Shaping an antibody against a YwbE family protein

A leucine on a loop of our target, a YwbE family protein, offered an antibody two things at once: a greasy side chain to lean on and a backbone to hydrogen-bond with. Our starting Fv was modelled over that loop and the strand beside it. Every structure and binding outcome here came from computation, not experiment.

The target: MLLSDIPSRDKIKLGLSVNIVQKHDQRTGTLTEGKVKRILTSSNSHPHGIKVELLSGKIGRVQNII

The starting antibody: VH: EVQLVESGGGLVKPGGSLRLSCAASGFTFSTYSMHWVRQTPEKRLEWVATISQDGEVIYFPDSVKGRFTISRDNAKNSLYLQMNSLRAEDTAVYYCARLVSKVIRARVSYFDVWGQGTTVTVSS VL: DIVMTQTPLSLSVTPGQPASISCKSSQRLYNKYVPDGLNWYLQKPGQSPQLLIYYISKRFSGVPDRFSGSGSGTDFTLKISRVEAEDVGVYYCMQTFQRPYTFGGGTKVEIK

The two are predicted to dock like this:
């Protein structure tokens, strides 16, 4: 059973600190911390998380707000 | 082989400053969040700082917040802790540590690699 | 802050006998579905801490199967089924459920 209360788009603001899973990390579930630069998913929710770009340029799906 | 090596410890008077360094090798440093953990003379372990992979997310506990700063240089595989306004209670062995964080069925985080530590003594 | 309380403070164990260490958290280590971030470390004399158990019960790579972890909610246990000389040192539990991350006070294990 997958854990967590994955944040919806309306809970994610630019500059917010989040954990993401990048595409190449999906098998391991490895988390990358960073601040949101852009929100790339337009829908309200997604079962695997809202896709964002971090200030670093890294892209992935938000798993939790820090 | 994965290694973390701390340096920069020493004896300092209350109110003084020190800068600690941690040299990393044997792994892709930029893909890990890095942390400082200290061990007091009473052998208590205390987490004291976090910095994210890109340096943008930084956290401190209240005991050191406003006095310590953390930074990293990913090109040099190096982690730093700047300690200002030092107090006697900051006396400890300071370790740098690598955190593994992942989501499988649950969010899992643990320190899998620790350095050997560097000793900071704050006394009159 | 989550306070982690370990008991006992020390153990003196005859080689080959079991040992059990308790860790209690001041609040549930709960993230809605499954507890996370309860880990166990061993610090052998003169060494830095090393990971033994993560996620309550998962043995880290290279850790012998005589070490086991269990628990839920606020009560967690590390067991050593047969203590060996190499197991001496100080054992710490640690929560990473929420910041600040906190450690238990430690349990010293020695051979008598």
């Amino acid at each position: 059973m997958l854990l967590s209360d994955i944040p919806s788009r309306d809970k994610i603001k630019l500059g917010l600190s989040v954990n993401i899973v990048q595409k190449h990390d999906q098998r391991t579930g490895t988390l990358t911390e960073g601040k949101v630069k852009r929100i790339l998913t337009s829908s309200n929710s997604h079962p695997h998380g809202i896709k964002v770009e971090l200030l670093s340029g890294k892209i992935g799906r938000v798993q939790n707000i820090i | 082989e994965v290694q973390l090596v701390e340096s920069g410890g020493g004896l300092v008077k209350p109110g003084g400053s020190l800068r600690l360094s941690c040299a990393a090798s044997g792994f892709t440093f930029s893909t890990y969040s890095m942390h400082w953990v200290r061990q007091t003379p009473e052998k208590r372990l205390e987490w004291v700082a976090t910095i994210s992979q890109d340096g943008e997310v930084i956290y401190f506990p209240d005991s050191v917040k406003g006095r310590f700063t953390i930074s990293r240089d990913n090109a040099k595989n190096s982690l730093y802790l700047q300690m200002n306004s030092l107090r006697a209670e900051d006396t400890a062995v300071y370790y740098c540590a690598r955190l593994v964080s992942k989501v499988i069925r649950a969010r899992v985080s643990y320190f899998d690699v620790w350095g050997q530590g560097t000793t900071v003594t704050v006394s009159s | 802050d989550i306070v982690m309380t370990q008991t006992p403070l020390s153990l003196s164990v005859t080689p080959g006998q079991p040992a059990s260490i308790s860790c209690k958290s001041s609040q549930r280590l709960y993230n809605k579905y499954v507890p996370d971030g309860l880990n166990w470390y061993l610090q052998k004399p003169g060494q830095s801490p090393q990971l033994l158990i993560y996620y309550i019960s998962k043995r880290f790579s290279g850790v012998p199967d005589r070490f086991s972890g269990s628990g839920s909610g606020t009560d967690f246990t590390l067991k050593i089924s047969r203590v060996e000389a190499e197991d001496v040192g100080v054992y710490y539990c640690m929560q990473t459920f929420q910041r600040p991350y906190t450690f238990g006070g430690g349990t010293k294990v020695e051979i008598k």

That leucine was target Leu31. Numbering runs sequentially along each chain, not by an antibody scheme.

Round one paired heavy-chain R107E with light-chain Y33W. The arginine had rested on target Leu31 and Asn64, the tyrosine on target Ser4. Introduced into the starting design, the pair produced a large loss in predicted binding. The complex could not be placed reliably. Perhaps glutamate covered the leucine poorly, though the bulky tryptophan could also have been responsible.

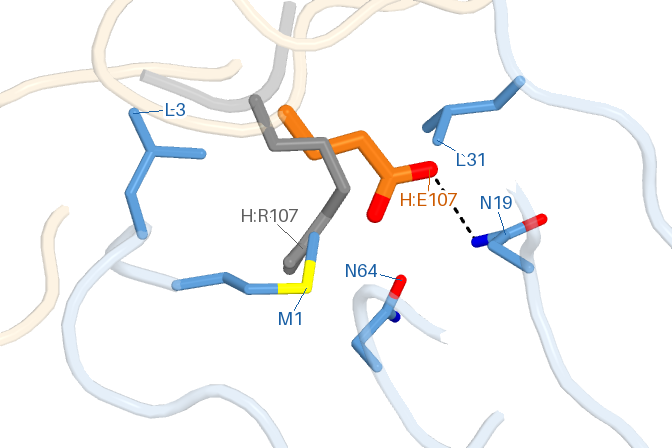
Heavy-chain R107E, with the old side chain gray, the new one orange, and target residues including Leu31 and Asn64 blue. The close-ups each come from a single predicted structure, whose polar contacts are dashed; the text counts only contacts that most of the models share.

Round two tried heavy-chain S52T/E56R in CDR-H2, where the serine touched target Glu33 and the glutamate lay against target Lys35 and Leu55. Predicted binding was much lower, with no dependable pose. Putting a positive charge beside a lysine was one plausible cause.

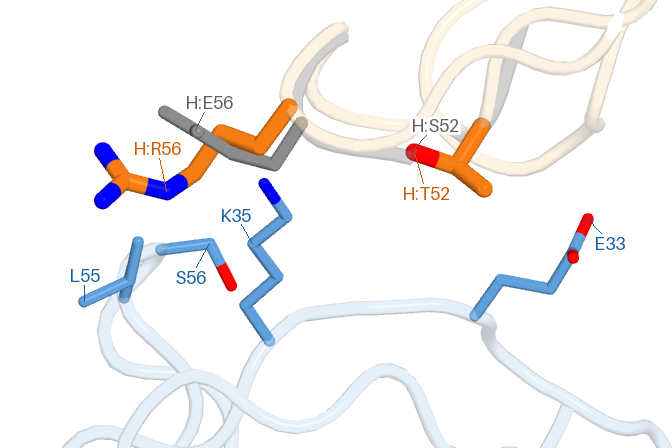
Heavy-chain S52T/E56R, laid onto the earlier pose, near target Glu33, Lys35 and Leu55.

Round three shortened that same glutamate with heavy-chain E56D, while light-chain Y33V replaced the ring on target Ser4. The modelled interface bound better, and this became the best design so far. The aspartate hydrogen-bonded to the backbone of target Lys35, and the valine grazed target Ser4 and Asp5. Nearby, heavy-chain Asp54 gained a hydrogen bond to target Ser56 and a salt bridge to target Lys58. The shorter acid may have let the whole loop settle.

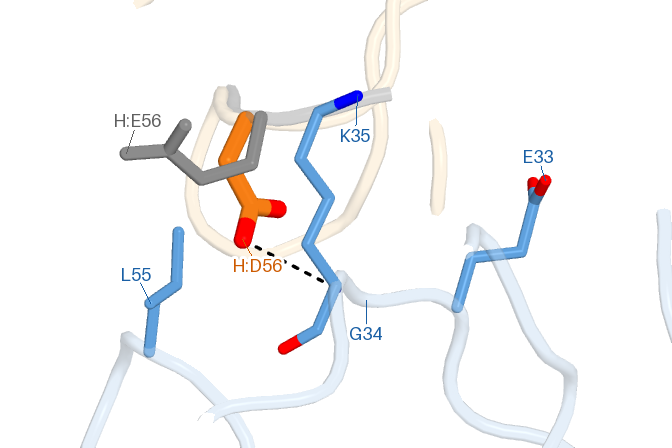
Heavy-chain E56D beside target Gly34, Lys35 and Leu55.

Round four was heavy-chain Q53Y/V103P. The glutamine had hydrogen-bonded to the target backbone at Leu31 and Glu33, while the valine touched that leucine and paired backbones with target Gly29. The computed effect was strongly unfavorable, and the pose became uncertain. Proline has no backbone hydrogen to donate and tyrosine lacks glutamine's amide, so either could have broken those bonds.

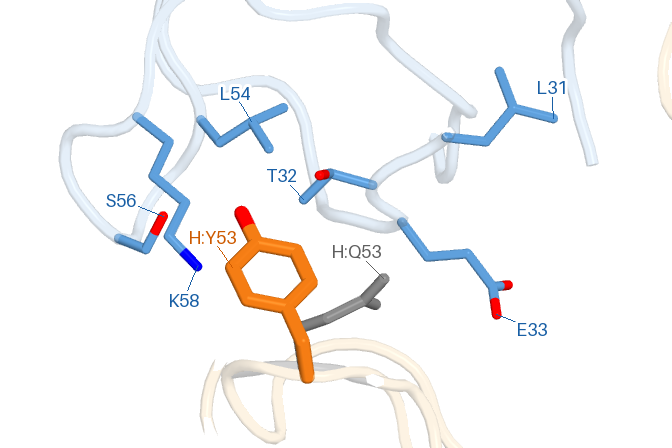
Heavy-chain Q53Y, laid onto the earlier pose, near target Leu31, Thr32 and Glu33.

Round five combined heavy-chain S33R, at a CDR-H1 position with no lasting contact, and light-chain V33Y, at the edge of target Ser4 and Asp5. With these in the binder, predicted affinity fell sharply. Yet the arginine hydrogen-bonded to target Asn19 and formed a salt bridge with target Glu33, and the tyrosine met target Asp5. Those contacts did not explain the loss.

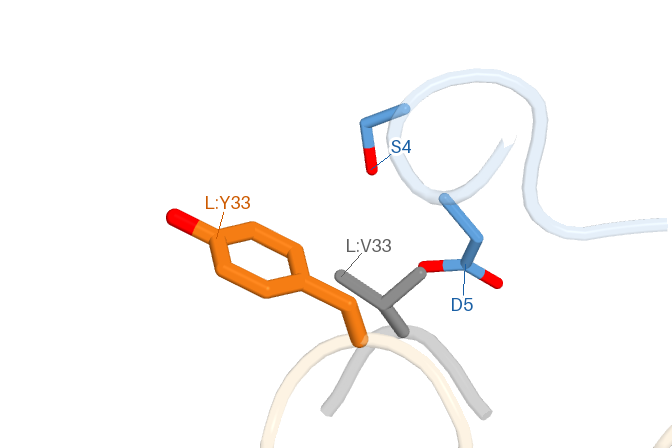
Light-chain V33Y beside target Ser4 and Asp5.

Round six, heavy-chain D54S/R107G, replaced the aspartate bonded to target Ser56 and Lys58 and the arginine over target Leu31 and Asn64. This form was predicted to perform far worse than the best design so far. The serine only brushed target Ser56, and the glycine target Met1. Light-chain Val34 picked up target Leu2, apparently too little to repay the lost salt bridge and packing.

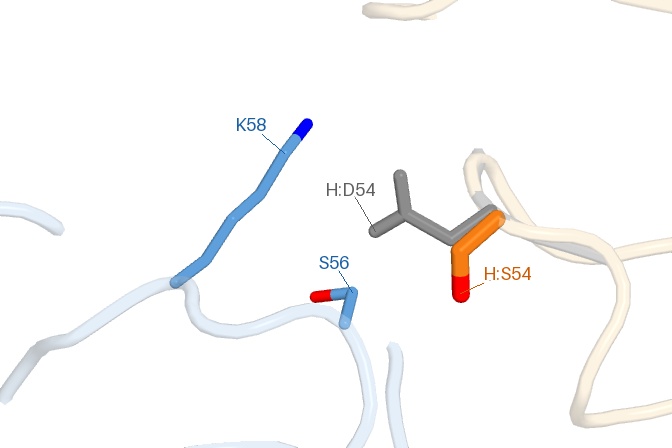
Heavy-chain D54S beside target Ser56 and Lys58.

Round seven made heavy-chain S101R/V103I in CDR-H3. Both old residues leaned on target Leu31, and their backbones bonded to target Leu31 and Gly29 respectively. The edits produced a loss in modelled binding. Those contacts all survived, and the arginine added a salt bridge to target Glu33, so the cost may have come from extra bulk around the leucine.

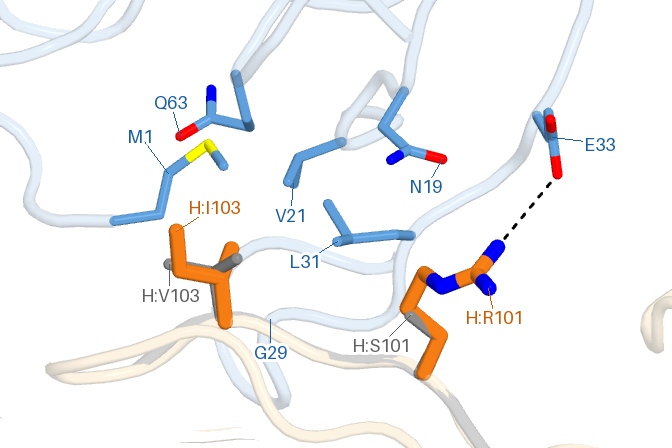
Heavy-chain S101R/V103I with target Gly29, Leu31 and Glu33.

Round eight, heavy-chain V57I/S101I, changed that serine again, along with a valine lying across target Ser17, Glu33, Gly34 and Lys35. Expected binding was far lower. The contacts hardly changed, except that heavy-chain Ile101 also reached target Glu33. Crowding was possible, but the contacts gave no clear answer.

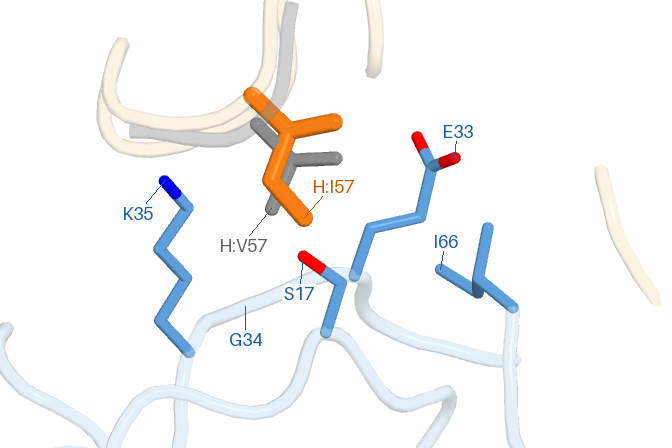
Heavy-chain V57I against target Ser17, Glu33, Gly34 and Lys35.

Round nine joined heavy-chain V103N/I104V to light-chain V33A. The heavy-chain valine had held target Gly29 and Leu31, the isoleucine skimmed target Thr28, and the light-chain valine skimmed target Ser4 and Asp5. The modelled interface bound about the same, and the edits were dropped. The asparagine kept the old contacts and added hydrogen bonds to target Ser4 and Gln63, the new valine stayed peripheral, and the alanine touched target Asp5. The added bonds may simply have replaced bonds to water.

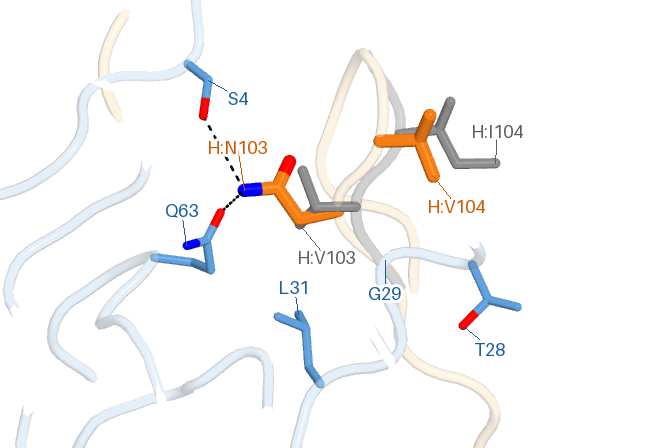
Heavy-chain V103N/I104V with target Ser4, Thr28, Gly29, Leu31 and Gln63.

Round ten, heavy-chain S33R/S52R/S101W, enlarged three serines: the first without a steady partner, the second on target Glu33, the third on target Leu31. The predicted effect was heavily unfavorable. No trustworthy pose emerged, possibly because there was no room for so much bulk.

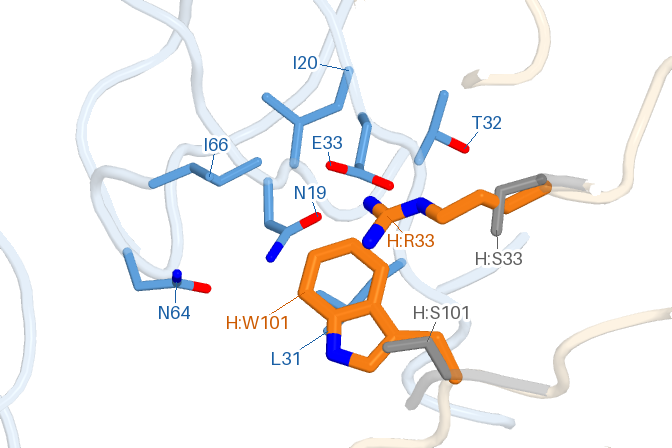
Heavy-chain S33R/S101W, laid onto the earlier pose, near target Asn19, Leu31 and Glu33.

Round eleven brought heavy-chain S101A/R105S and light-chain F97L. The serine sat on target Leu31, the arginine just reached target Met1, and the phenylalanine had no regular contact. Predicted affinity rose, and all three edits were carried forward. The alanine preserved the backbone bond and packing with target Leu31, the new serine grazed target Leu2, and light-chain Leu97 found no steady partner. A small nonpolar group plausibly suited the target's leucine, but the credit could not be divided.

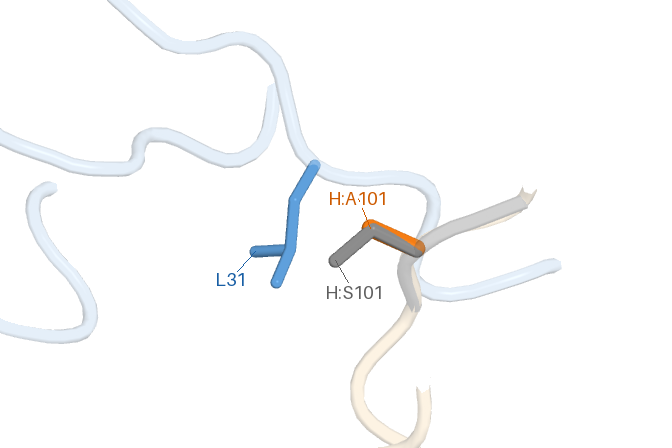
Heavy-chain S101A beside target Leu31.

Round twelve combined heavy-chain I104V, at the fringe of target Thr28, with light-chain R99Y, whose arginine formed a salt bridge with target Glu33. This form was computed to be on a par with the best design so far and was not kept. The valine stayed at the fringe, and the tyrosine settled against target Ile66. That packing perhaps offset losing the salt bridge, a hydrogen bond from heavy-chain Tyr59 to target Glu33, and heavy-chain Val57's contact with target Lys35.

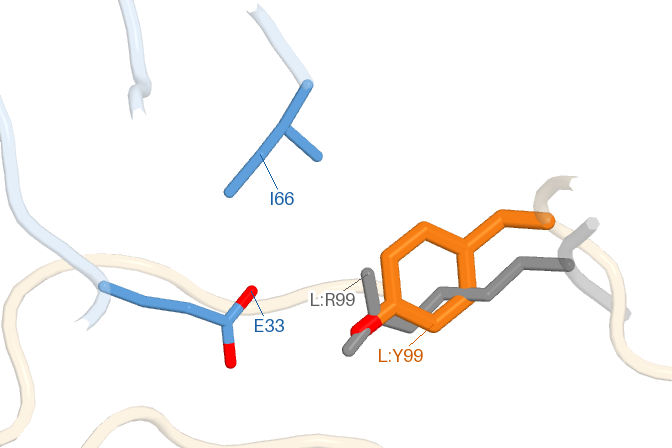
Light-chain R99Y with target Glu33 and Ile66.

Round thirteen was heavy-chain D54F/Y59A. The aspartate had bonded to target Ser56 and Lys58, and the tyrosine had engaged target Glu33 and Ile66. The pair produced a gain in predicted binding and was carried forward. The phenylalanine spread over target Thr32, Ser56 and Lys58, while the alanine made no lasting contact. Heavy-chain Asp56 gained packing against target Gly34 and Leu55, and heavy-chain Val57 let go of target Lys35. The loop seemed to have reseated, which either edit could have allowed.

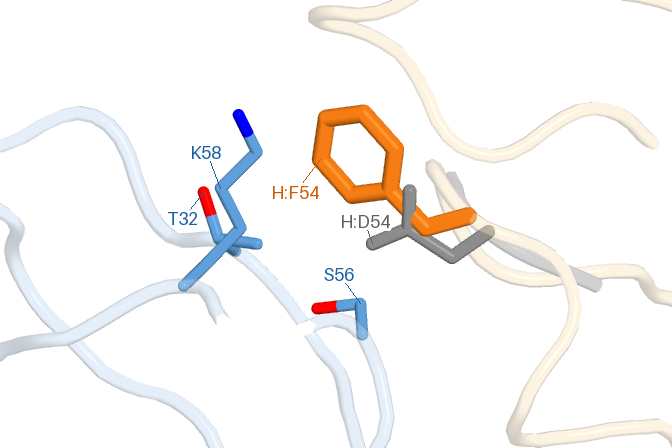
Heavy-chain D54F against target Thr32, Ser56 and Lys58.

Round fourteen, heavy-chain D56R/V57A, changed the aspartate on target Gly34, Lys35 and Leu55 and the valine on target Ser17, Glu33 and Gly34. Computed binding was much lower, with no reliable pose. As in round two, arginine may have been repelled by the lysine, and alanine offered the strand less surface.

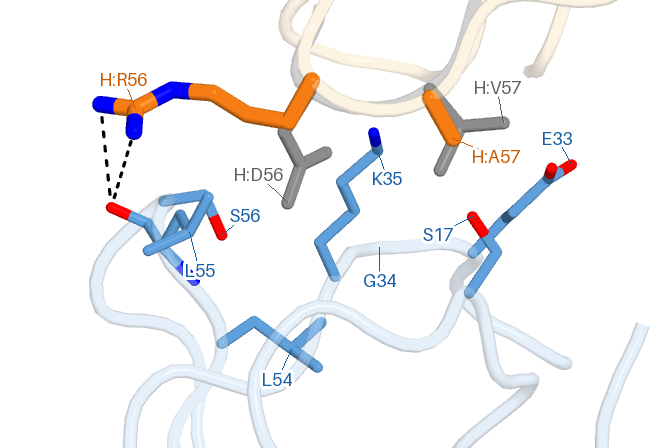
Heavy-chain D56R/V57A near target Ser17, Gly34, Lys35 and Leu55.

Round fifteen restored two starting residues through heavy-chain F54D and light-chain V33Y. The phenylalanine had covered target Thr32, Ser56 and Lys58, and the valine by now rested on target Leu3, Ser4 and Asp5. The modelled interface bound much as before, so the best design so far stood. The aspartate regained its hydrogen bond and salt bridge, and the tyrosine touched target Leu3 and Asp5. Apparently an acid or a ring could serve beside target Lys58, which has both a charged tip and a greasy stem.

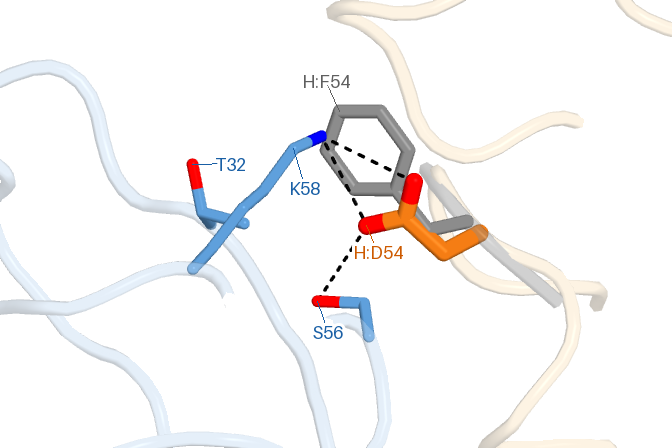
Heavy-chain F54D with target Thr32, Ser56 and Lys58.

Round sixteen put heavy-chain Q53S/V57Q with light-chain V33Y. The glutamine had gripped the target backbone at Leu31 and Glu33, the heavy-chain valine lay around target Gly34, and the light-chain valine spanned target Leu3 to Asp5. The predicted effect was severely unfavorable, leaving the pose unresolved. Since the tyrosine had just been tolerated, suspicion fell on the heavy-chain pair.

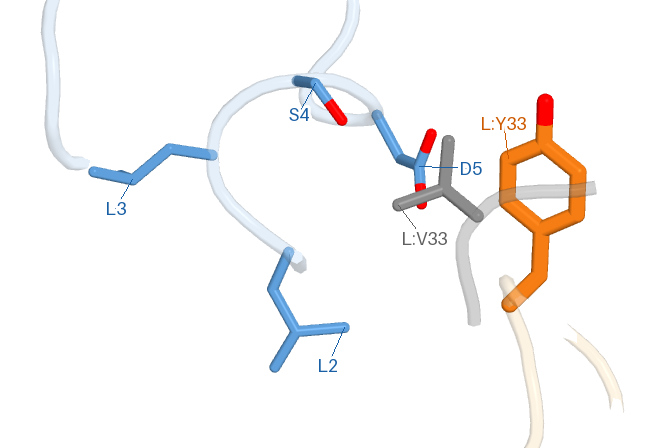
Light-chain V33Y near target Leu3, Ser4 and Asp5.

Round seventeen tried light-chain Y30W/V33R in CDR-L1, where the tyrosine had no steady partner and the valine touched target Leu3, Ser4 and Asp5. Expected affinity held, and neither edit was kept. The tryptophan remained unengaged, while the arginine traded packing for a salt bridge with target Asp5, seemingly an even exchange.

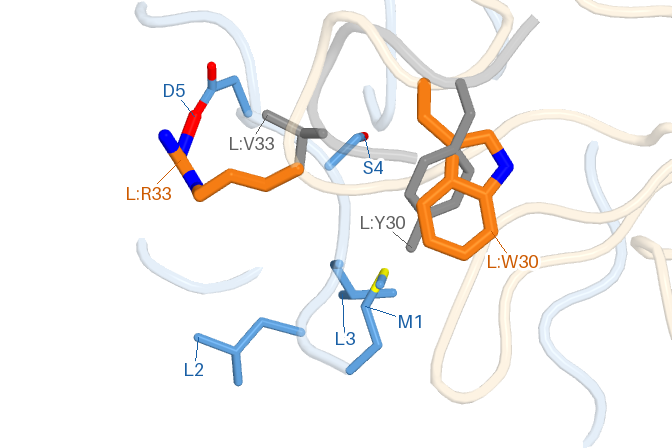
Light-chain Y30W/V33R with target Met1 through Asp5.

Round eighteen combined heavy-chain Q53D/V57H with light-chain V33H, again replacing the backbone-binding glutamine and the valines on target Gly34 and Ser4. This form was predicted to perform far worse than the best design so far. The aspartate formed a salt bridge with target Lys58, which heavy-chain Phe54 no longer touched. The heavy-chain histidine hydrogen-bonded to target Ser17, and the light-chain histidine to the backbone of target Met1. These new bonds probably could not replace the lost hold on the target from Leu31 to Gly34.

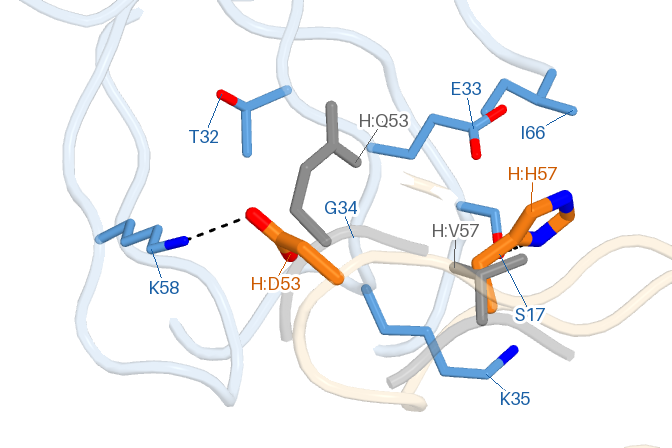
Heavy-chain Q53D/V57H with target Ser17, Glu33, Lys58 and Ile66.

The overall best was therefore the design from round thirteen, carrying heavy-chain D54F/E56D/Y59A/S101A/R105S and light-chain Y33V/F97L. Its interface was modelled with confidence, and it was predicted to bind far better than the start.

Its sequence: VH: EVQLVESGGGLVKPGGSLRLSCAASGFTFSTYSMHWVRQTPEKRLEWVATISQFGDVIAFPDSVKGRFTISRDNAKNSLYLQMNSLRAEDTAVYYCARLVAKVISARVSYFDVWGQGTTVTVSS VL: DIVMTQTPLSLSVTPGQPASISCKSSQRLYNKVVPDGLNWYLQKPGQSPQLLIYYISKRFSGVPDRFSGSGSGTDFTLKISRVEAEDVGVYYCMQTLQRPYTFGGGTKVEIK

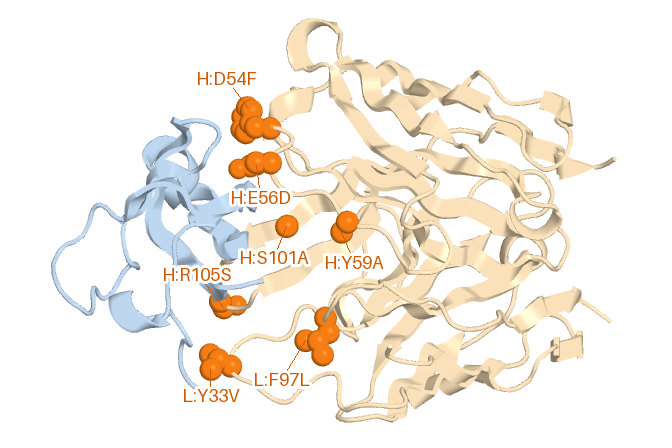
The whole final complex, with the target pale blue, the binder pale orange, and side chains that differ from the start as orange spheres.

So what did this target want? The predictions favored a heavy chain that held the target's backbone from Gly29 to Lys35 and covered its Leu31. In CDR-H2, that meant glutamine at 53 and a short acid at 56 for hydrogen bonds, compact serine and valine at 52 and 57, and either phenylalanine or aspartate at 54, with no need for a ring at 59. In CDR-H3, it meant a small residue at 101, an intact backbone bond at 103, and the long arginine at 107. The light chain appeared more forgiving, accepting varied side chains at 33 and arginine or tyrosine at 99.

The predictions went against designs with bulk at heavy-chain 33, 52 or 101, arginine at heavy-chain 56, proline at heavy-chain 103, or replacements for heavy-chain Gln53, Val57 or Arg107. Because every edit came with others, each preference remained an inference. Taken together, they favored a close fit along the target's backbone over added salt bridges.